# Shaping a nanobody against an anti-sigma factor antagonist

An arginine stands on a helical face of the target, an anti-sigma factor antagonist from Bacteroidota, offering both a positive charge and a long stem to pack against. Around it lie leucines, valines and serines. The binder is a nanobody, and both chains are numbered sequentially. Every structure and binding outcome here is computed, and none has been measured.

Target sequence: MKYELEEQDKYTIITLKQEKVDSSIAPDIKSKLVKMHAEGVGNLVIDLADVKYMDSSGLSALLVGNRLFTEDGGDFILCNISDHVMKLINISQLDKVLSIVQNKEEAVDLVYMNELEREFKKENPDGE

Starting nanobody: EVQLVESGGGLVQAGGSLRLSCVASGIDVGRYTMAWYRQPPGNERDWVATISSRGTIYADSVKGRFTVSRDNAKNTLYLQMNSLEPEDTATYYCWDIEDNIWGQGTLVTVSS

This is the structural model for those sequences.
Amino acid sequence: MKYELEEQDKYTIITLKQEKVDSSIAPDIKSKLVKMHAEGVGNLVIDLADVKYMDSSGLSALLVGNRLFTEDGGDFILCNISDHVMKLINISQLDKVLSIVQNKEEAVDLVYMNELEREFKKENPDGE
Amino acid sequence: EVQLVESGGGLVQAGGSLRLSCVASGIDVGRYTMAWYRQPPGNERDWVATISSRGTIYADSVKGRFTVSRDNAKNTLYLQMNSLEPEDTATYYCWDIEDNIWGQGTLVTVSS
């Protein structure tokens, strides 16, 4: 599968350079997400700007990534979602399970906000 | 190999209750995003509920009447259905969204 990576200190952005995300590439996406998590990526942004079609196999891959990254207290954030992909997410009622923002800039802002919140909790465990 | 087996369906009078089970193998039900769907006779599958690490969300038509829970020791997802109505008549399926695997379904019939 085709993709681009932007690696930064607090996050990685993977941009999927695929027009269709279906059963033909979903296993490759799952493998990449597992590998990035195993290599120590803590916060991941998935940029879907080029993705015009997705099916349930594509959703499966996103949910694997969501579990892996969020289980460890990190972020898994989707951005630049097409109307078709958003409709699929809504029909499957996963809009409340997945973290979704409009664009990359919002996703990065959210990562930094969440990192600040996590740092505040470490210094103040009561959260109050 | 991931397998899901639903059970607990049957015939029940309106106002009654049933508990459905979805026994899983090959996955950890306590960690995965799972869902209940139903297919009324002659109709498409309708979403019922989704459970994830963030909690459980329900379709408006079942909210307050149905409850999803998990028993991690038995690797089982439950759907407790109370105040059943004839409109709840359907085959109920559990769905492992992460592996895109469905169970075979269990039939619930609610008589008036």

## CDR1 and the helix bearing Arg67

The first candidate is R31N. The binder's Arg31, in CDR1, forms a salt bridge with the target's Glu71 but also sits close to the like charge of its Arg67. The predicted effect on binding is sharply upward. Asn31 only grazes those two residues, so relief from repulsion probably outweighs the lost salt bridge. This candidate becomes the running best.

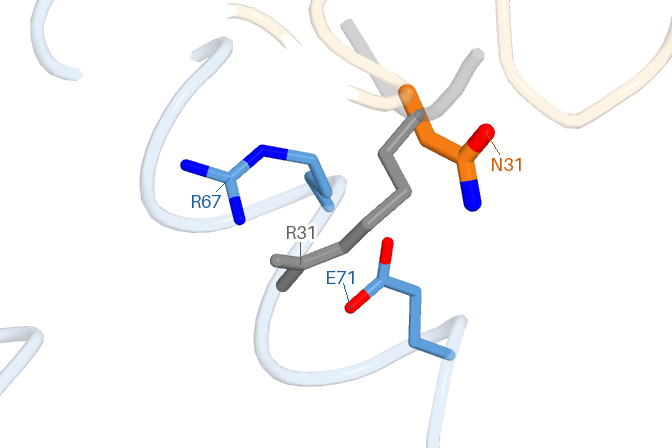
R31N beside the target's Arg67 and Glu71, with the old side chain gray, the new one orange and target residues blue. These views use one predicted model apiece and draw its polar contacts as dashes; the text follows the consensus of the predictions, so the two can differ.

T33V changes a CDR1 threonine that rests against the target's Leu63. The change is expected to leave the binder far less able to bind, and the variant has no reliable pose. Valine is nearly the same shape as threonine, which suggests that the hydroxyl matters, although the contacts do not show why.

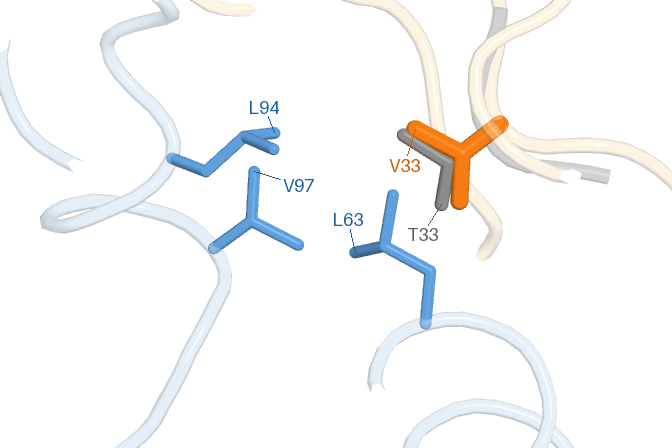
T33V with the target's Leu63, Leu94 and Val97.

N31Y replaces the asparagine that brushes the target's Arg67 and Glu71. This variant is predicted to bind much less strongly, and its placement is uncertain. An aromatic ring can stack on arginine, but this spot may lack room for one.

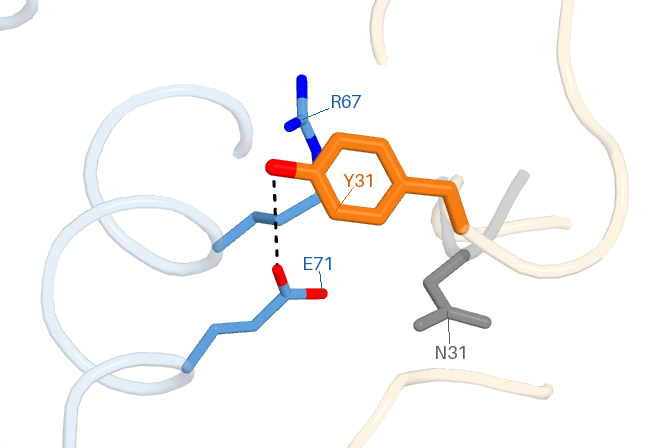
N31Y with the target's Arg67 and Glu71.

## CDR2 and CDR3 across the site

R54Y alters a CDR2 arginine that, in the running best, only skims the target's Thr70 and Val97. In the modelled complex, the variant binds far less favorably than the running best. No dependable pose emerges. A rigid ring may fit poorly where a flexible, charged chain can adapt.

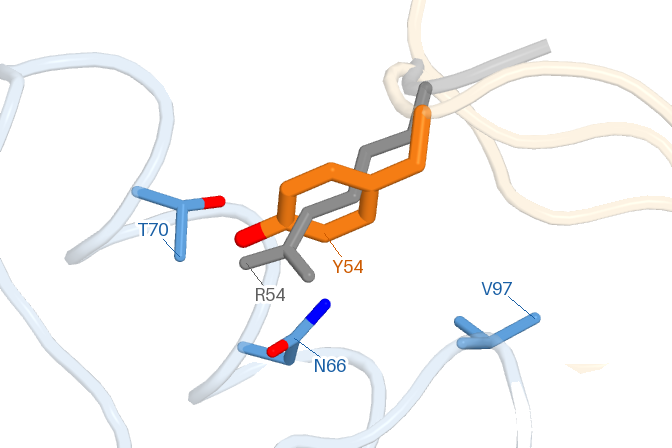
R54Y with the target's Asn66, Thr70 and Val97.

N100M changes a CDR3 asparagine that lies against the target's Ser56 and hydrogen-bonds to it. Predicted binding moves steeply downward. Met100 settles against the target's Ser57 and Ser60 instead, and the backbone of the binder's Glu98 gains a hydrogen bond to Ser60. These contacts apparently cannot replace the amide's pairing with Ser56.

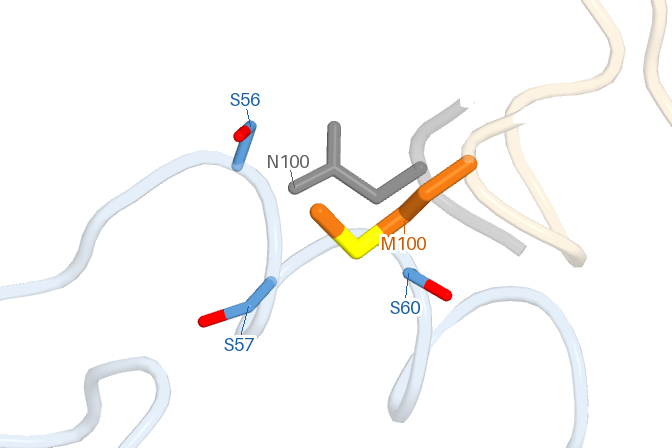
N100M with the target's Ser56, Ser57 and Ser60.

W95H acts at the base of CDR3, where tryptophan makes only glancing contact with the target's Ser56 and Ser92. The change is expected to leave the binder much less able to bind, with no trustworthy pose. Such light contacts do not explain the loss, but the large ring may support the loop itself.

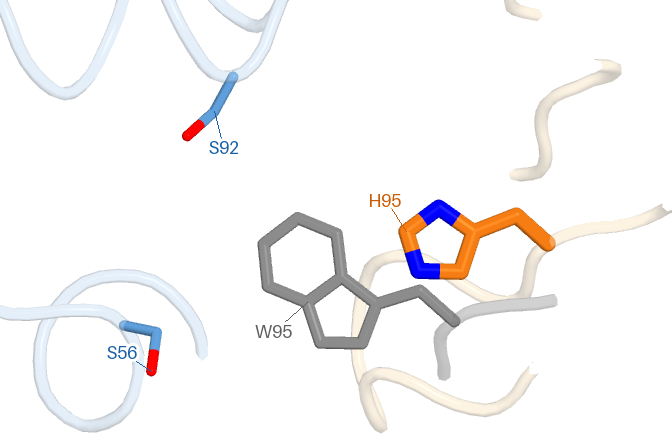
W95H with the target's Ser56 and Ser92.

E98D shortens a CDR3 glutamate that forms a salt bridge with the target's Arg67 and lies along Leu63, Val64 and Arg67, while its backbone hydrogen-bonds to the target's Lys30. The variant is predicted to bind far less strongly, and the complex is poorly defined. Aspartate keeps the charge, so reach seems to matter.

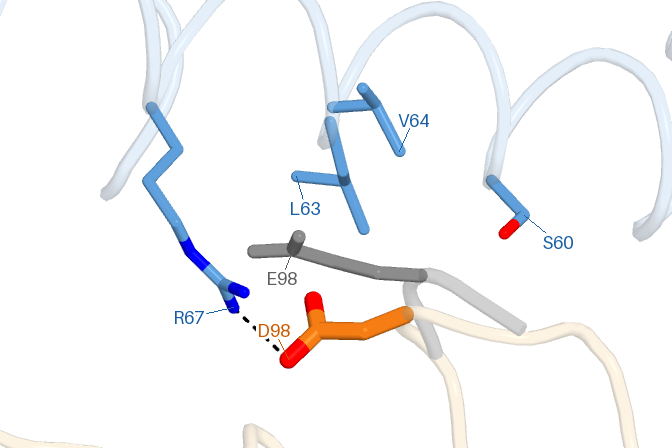
E98D with the target's Ser60, Leu63, Val64 and Arg67.

E98A cuts the same glutamate back to a methyl group, removing the side chain that meets Arg67. In the computed complex, the variant binds much less favorably than the running best and cannot be placed with confidence. Together with aspartate, this suggests that the position needs enough length to cover the hydrophobic patch and bring a charge to the arginine.

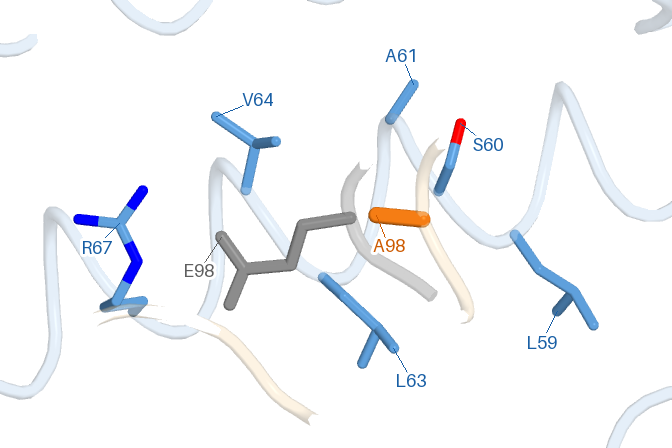
E98A laid onto the earlier design's pose, with the target's Leu59, Ser60, Ala61, Leu63, Val64 and Arg67.

R54W returns to the CDR2 arginine and its faint contacts with the target's Thr70 and Val97. The direction of predicted binding is strongly downward, again without a reliable pose. As with tyrosine, either the ring's bulk or the loss of a flexible cation could be responsible.

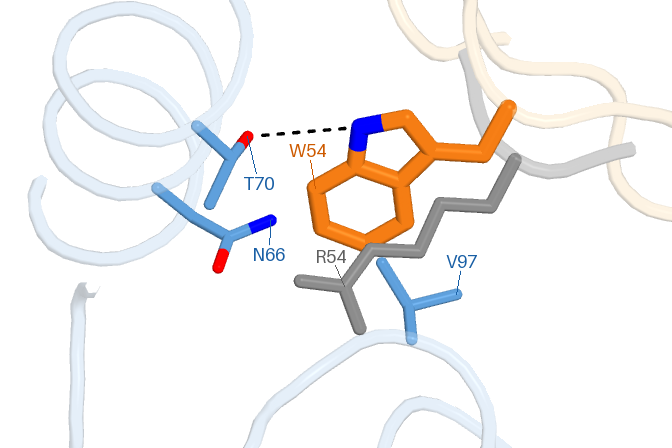
R54W with the target's Asn66, Thr70 and Val97.

T50S removes a methyl group from a CDR2 threonine at the fringe of the target's Gln93 and Val97. The variant is expected to be less able to bind. Ser50 keeps no lasting contact with the target, although the binder's Arg54 gains a hydrogen bond to the backbone of Val97. The methyl may fill a small gap or steady the strand.

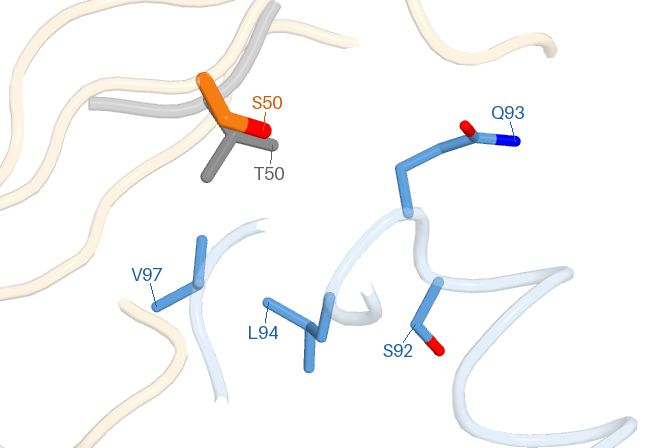
T50S with the target's Ser92, Gln93, Leu94 and Val97.

## Around Arg67 and Ser56

N31D puts a negative charge on the CDR1 residue that grazes the target's Arg67 and Glu71. This variant is predicted to bind about as strongly as the running best, which keeps Asn31. Asp31 makes only a light contact with Arg67 and forms no salt bridge. Across all four residues tried here, a small side chain without positive charge seems to suit best.

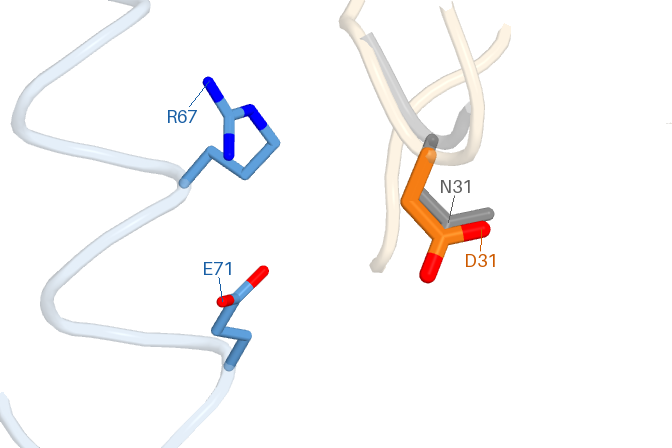
N31D with the target's Arg67 and Glu71.

N100R swaps the CDR3 asparagine bonded to the target's Ser56 for a long, positive side chain. In the modelled complex, it binds far less favorably than the running best, and its pose is uncertain. Arginine can donate hydrogen bonds, but it may overshoot a partner that asparagine reaches neatly.

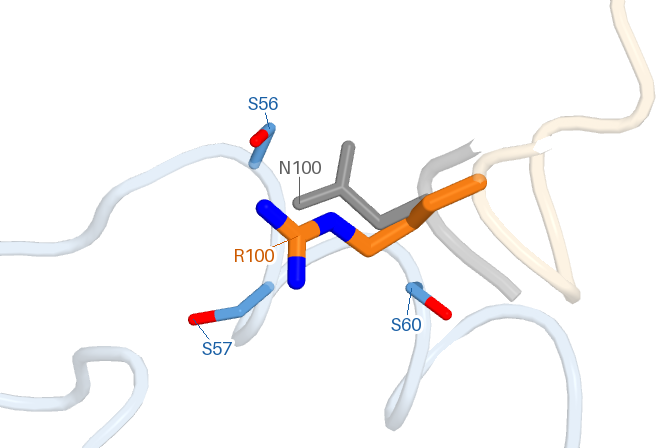
N100R with the target's Ser56, Ser57 and Ser60.

Y32S removes the CDR1 ring that lies against the target's Arg67. Predicted binding turns sharply downward, and no convincing pose is found. Serine keeps a hydroxyl but has no flat face to lay against arginine, which is the likely cost.

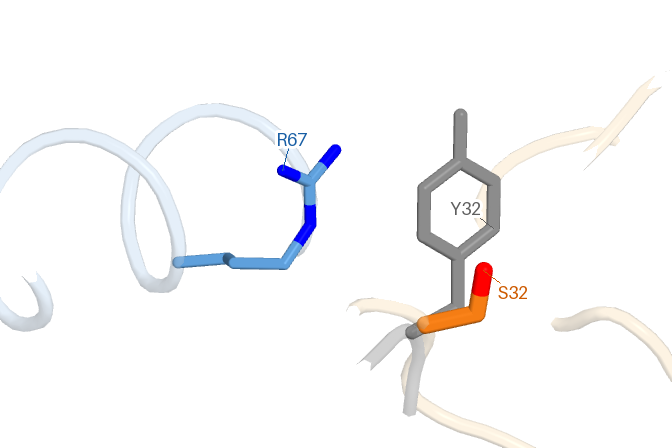
Y32S laid onto the earlier design's pose, with the target's Arg67.

N100T offers the target's Ser56 a hydroxyl in place of asparagine's hydrogen-bonding amide. The change is expected to leave the binder far less able to bind, with its position on the target unresolved. Since methionine, arginine and threonine all fare badly, the particular length and geometry of asparagine appear to count for more than polarity alone.

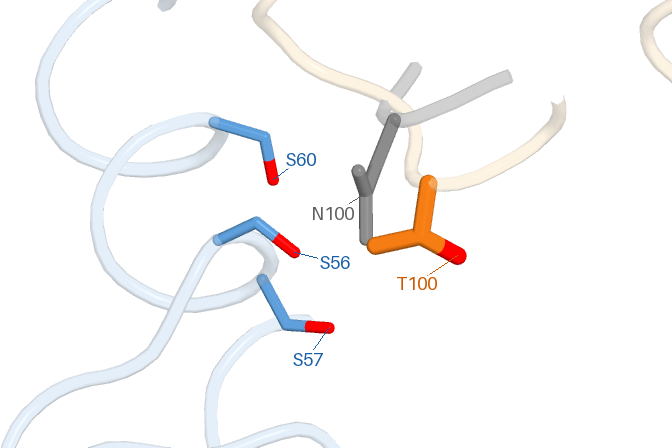
N100T laid onto the earlier design's pose, with the target's Ser56, Ser57 and Ser60.

## Packing at Leu63, Arg67 and Val97

I97A trims a CDR3 isoleucine that packs against the target's Leu63 and Leu94. The variant is predicted to bind more strongly. Ala97 gives up that packing, and its backbone hydrogen-bonds to the target's Ser60, a bond seen in the starting design but not in the R31N variant. The smaller side chain may let the loop sit more comfortably against the helix. I97A joins R31N in the running best.

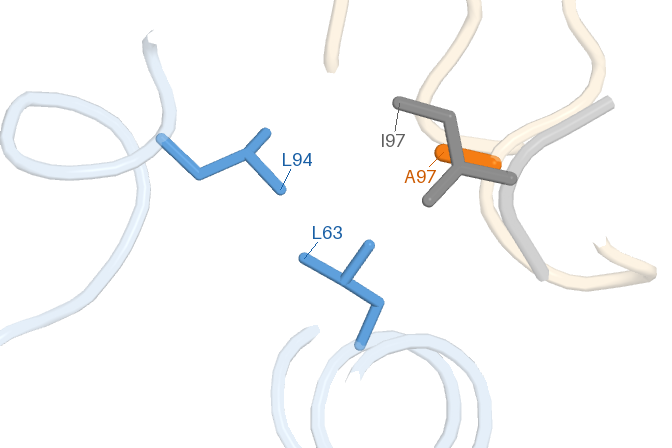
I97A with the target's Leu63 and Leu94.

Y32W enlarges the CDR1 ring resting on the target's Arg67. In simulations, the variant is predicted to bind less favorably than the running best. Trp32 still lies against Arg67, and the binder's Arg54 now packs against the target's Val97, so the contacts do not account for the decline. Tryptophan costs less than serine did, suggesting that a ring matters and that tyrosine's fits better.

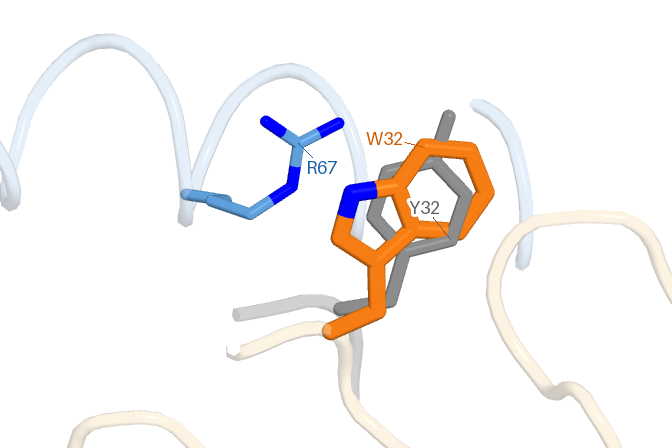
Y32W with the target's Arg67.

S52W changes a CDR2 serine that, in the running best, scarcely reaches the target's Val97. The predicted direction for binding is upward. Trp52 packs against Val97, and the binder's Arg54 gains a hydrogen bond to the backbone of the target's Gly74. The indole probably covers hydrophobic surface that serine left open. This change is carried forward.

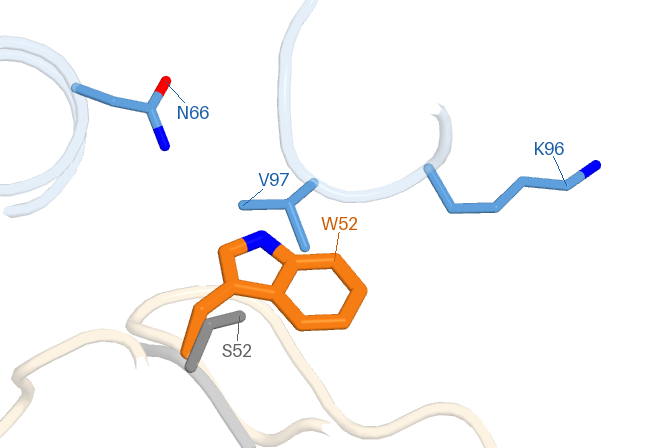
S52W with the target's Asn66, Lys96 and Val97.

## What the target wants

The best design overall combines R31N, I97A and S52W. It is predicted to bind far better than the starting nanobody, and its interface is modelled with confidence.

Final nanobody: EVQLVESGGGLVQAGGSLRLSCVASGIDVGNYTMAWYRQPPGNERDWVATIWSRGTIYADSVKGRFTVSRDNAKNTLYLQMNSLEPEDTATYYCWDAEDNIWGQGTLVTVSS

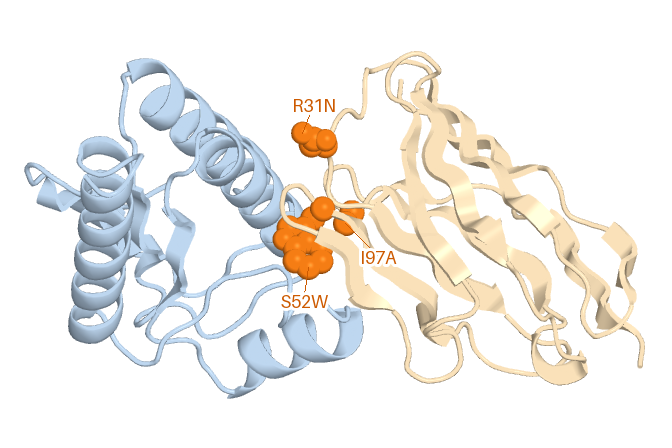
The final complex, with the target pale blue, the binder pale orange and the side chains that differ from the start as orange spheres.

The predictions favor a binder organized around the target's Arg67. Glu98 supplies a negative charge on a chain long enough to cover the target's Leu63 and Val64, and Tyr32 supplies a ring beside the arginine. Neighboring binder position 31 does best with a small residue such as asparagine or aspartate. Near the target's Leu63, the models favor threonine at binder position 33 and a compact alanine at 97.

Toward the target's loops, they favor a large hydrophobic ring at binder position 52 against Val97, with a flexible arginine at 54 reaching Thr70 and the Gly74 backbone. In the final model, the binder's Ser53 also hydrogen-bonds to Thr70, while its Tyr37, Trp47 and Ile57 meet the target's Ser92, Gln93 and Lys96 respectively, though none of these four binder positions was varied.

The predictions argue against arginine or tyrosine at binder position 31, aromatic rings at 54 and shorter side chains at 98. They also favor keeping Thr50, Trp95 and Asn100, even though these show little or no steady contact with the target in the final model.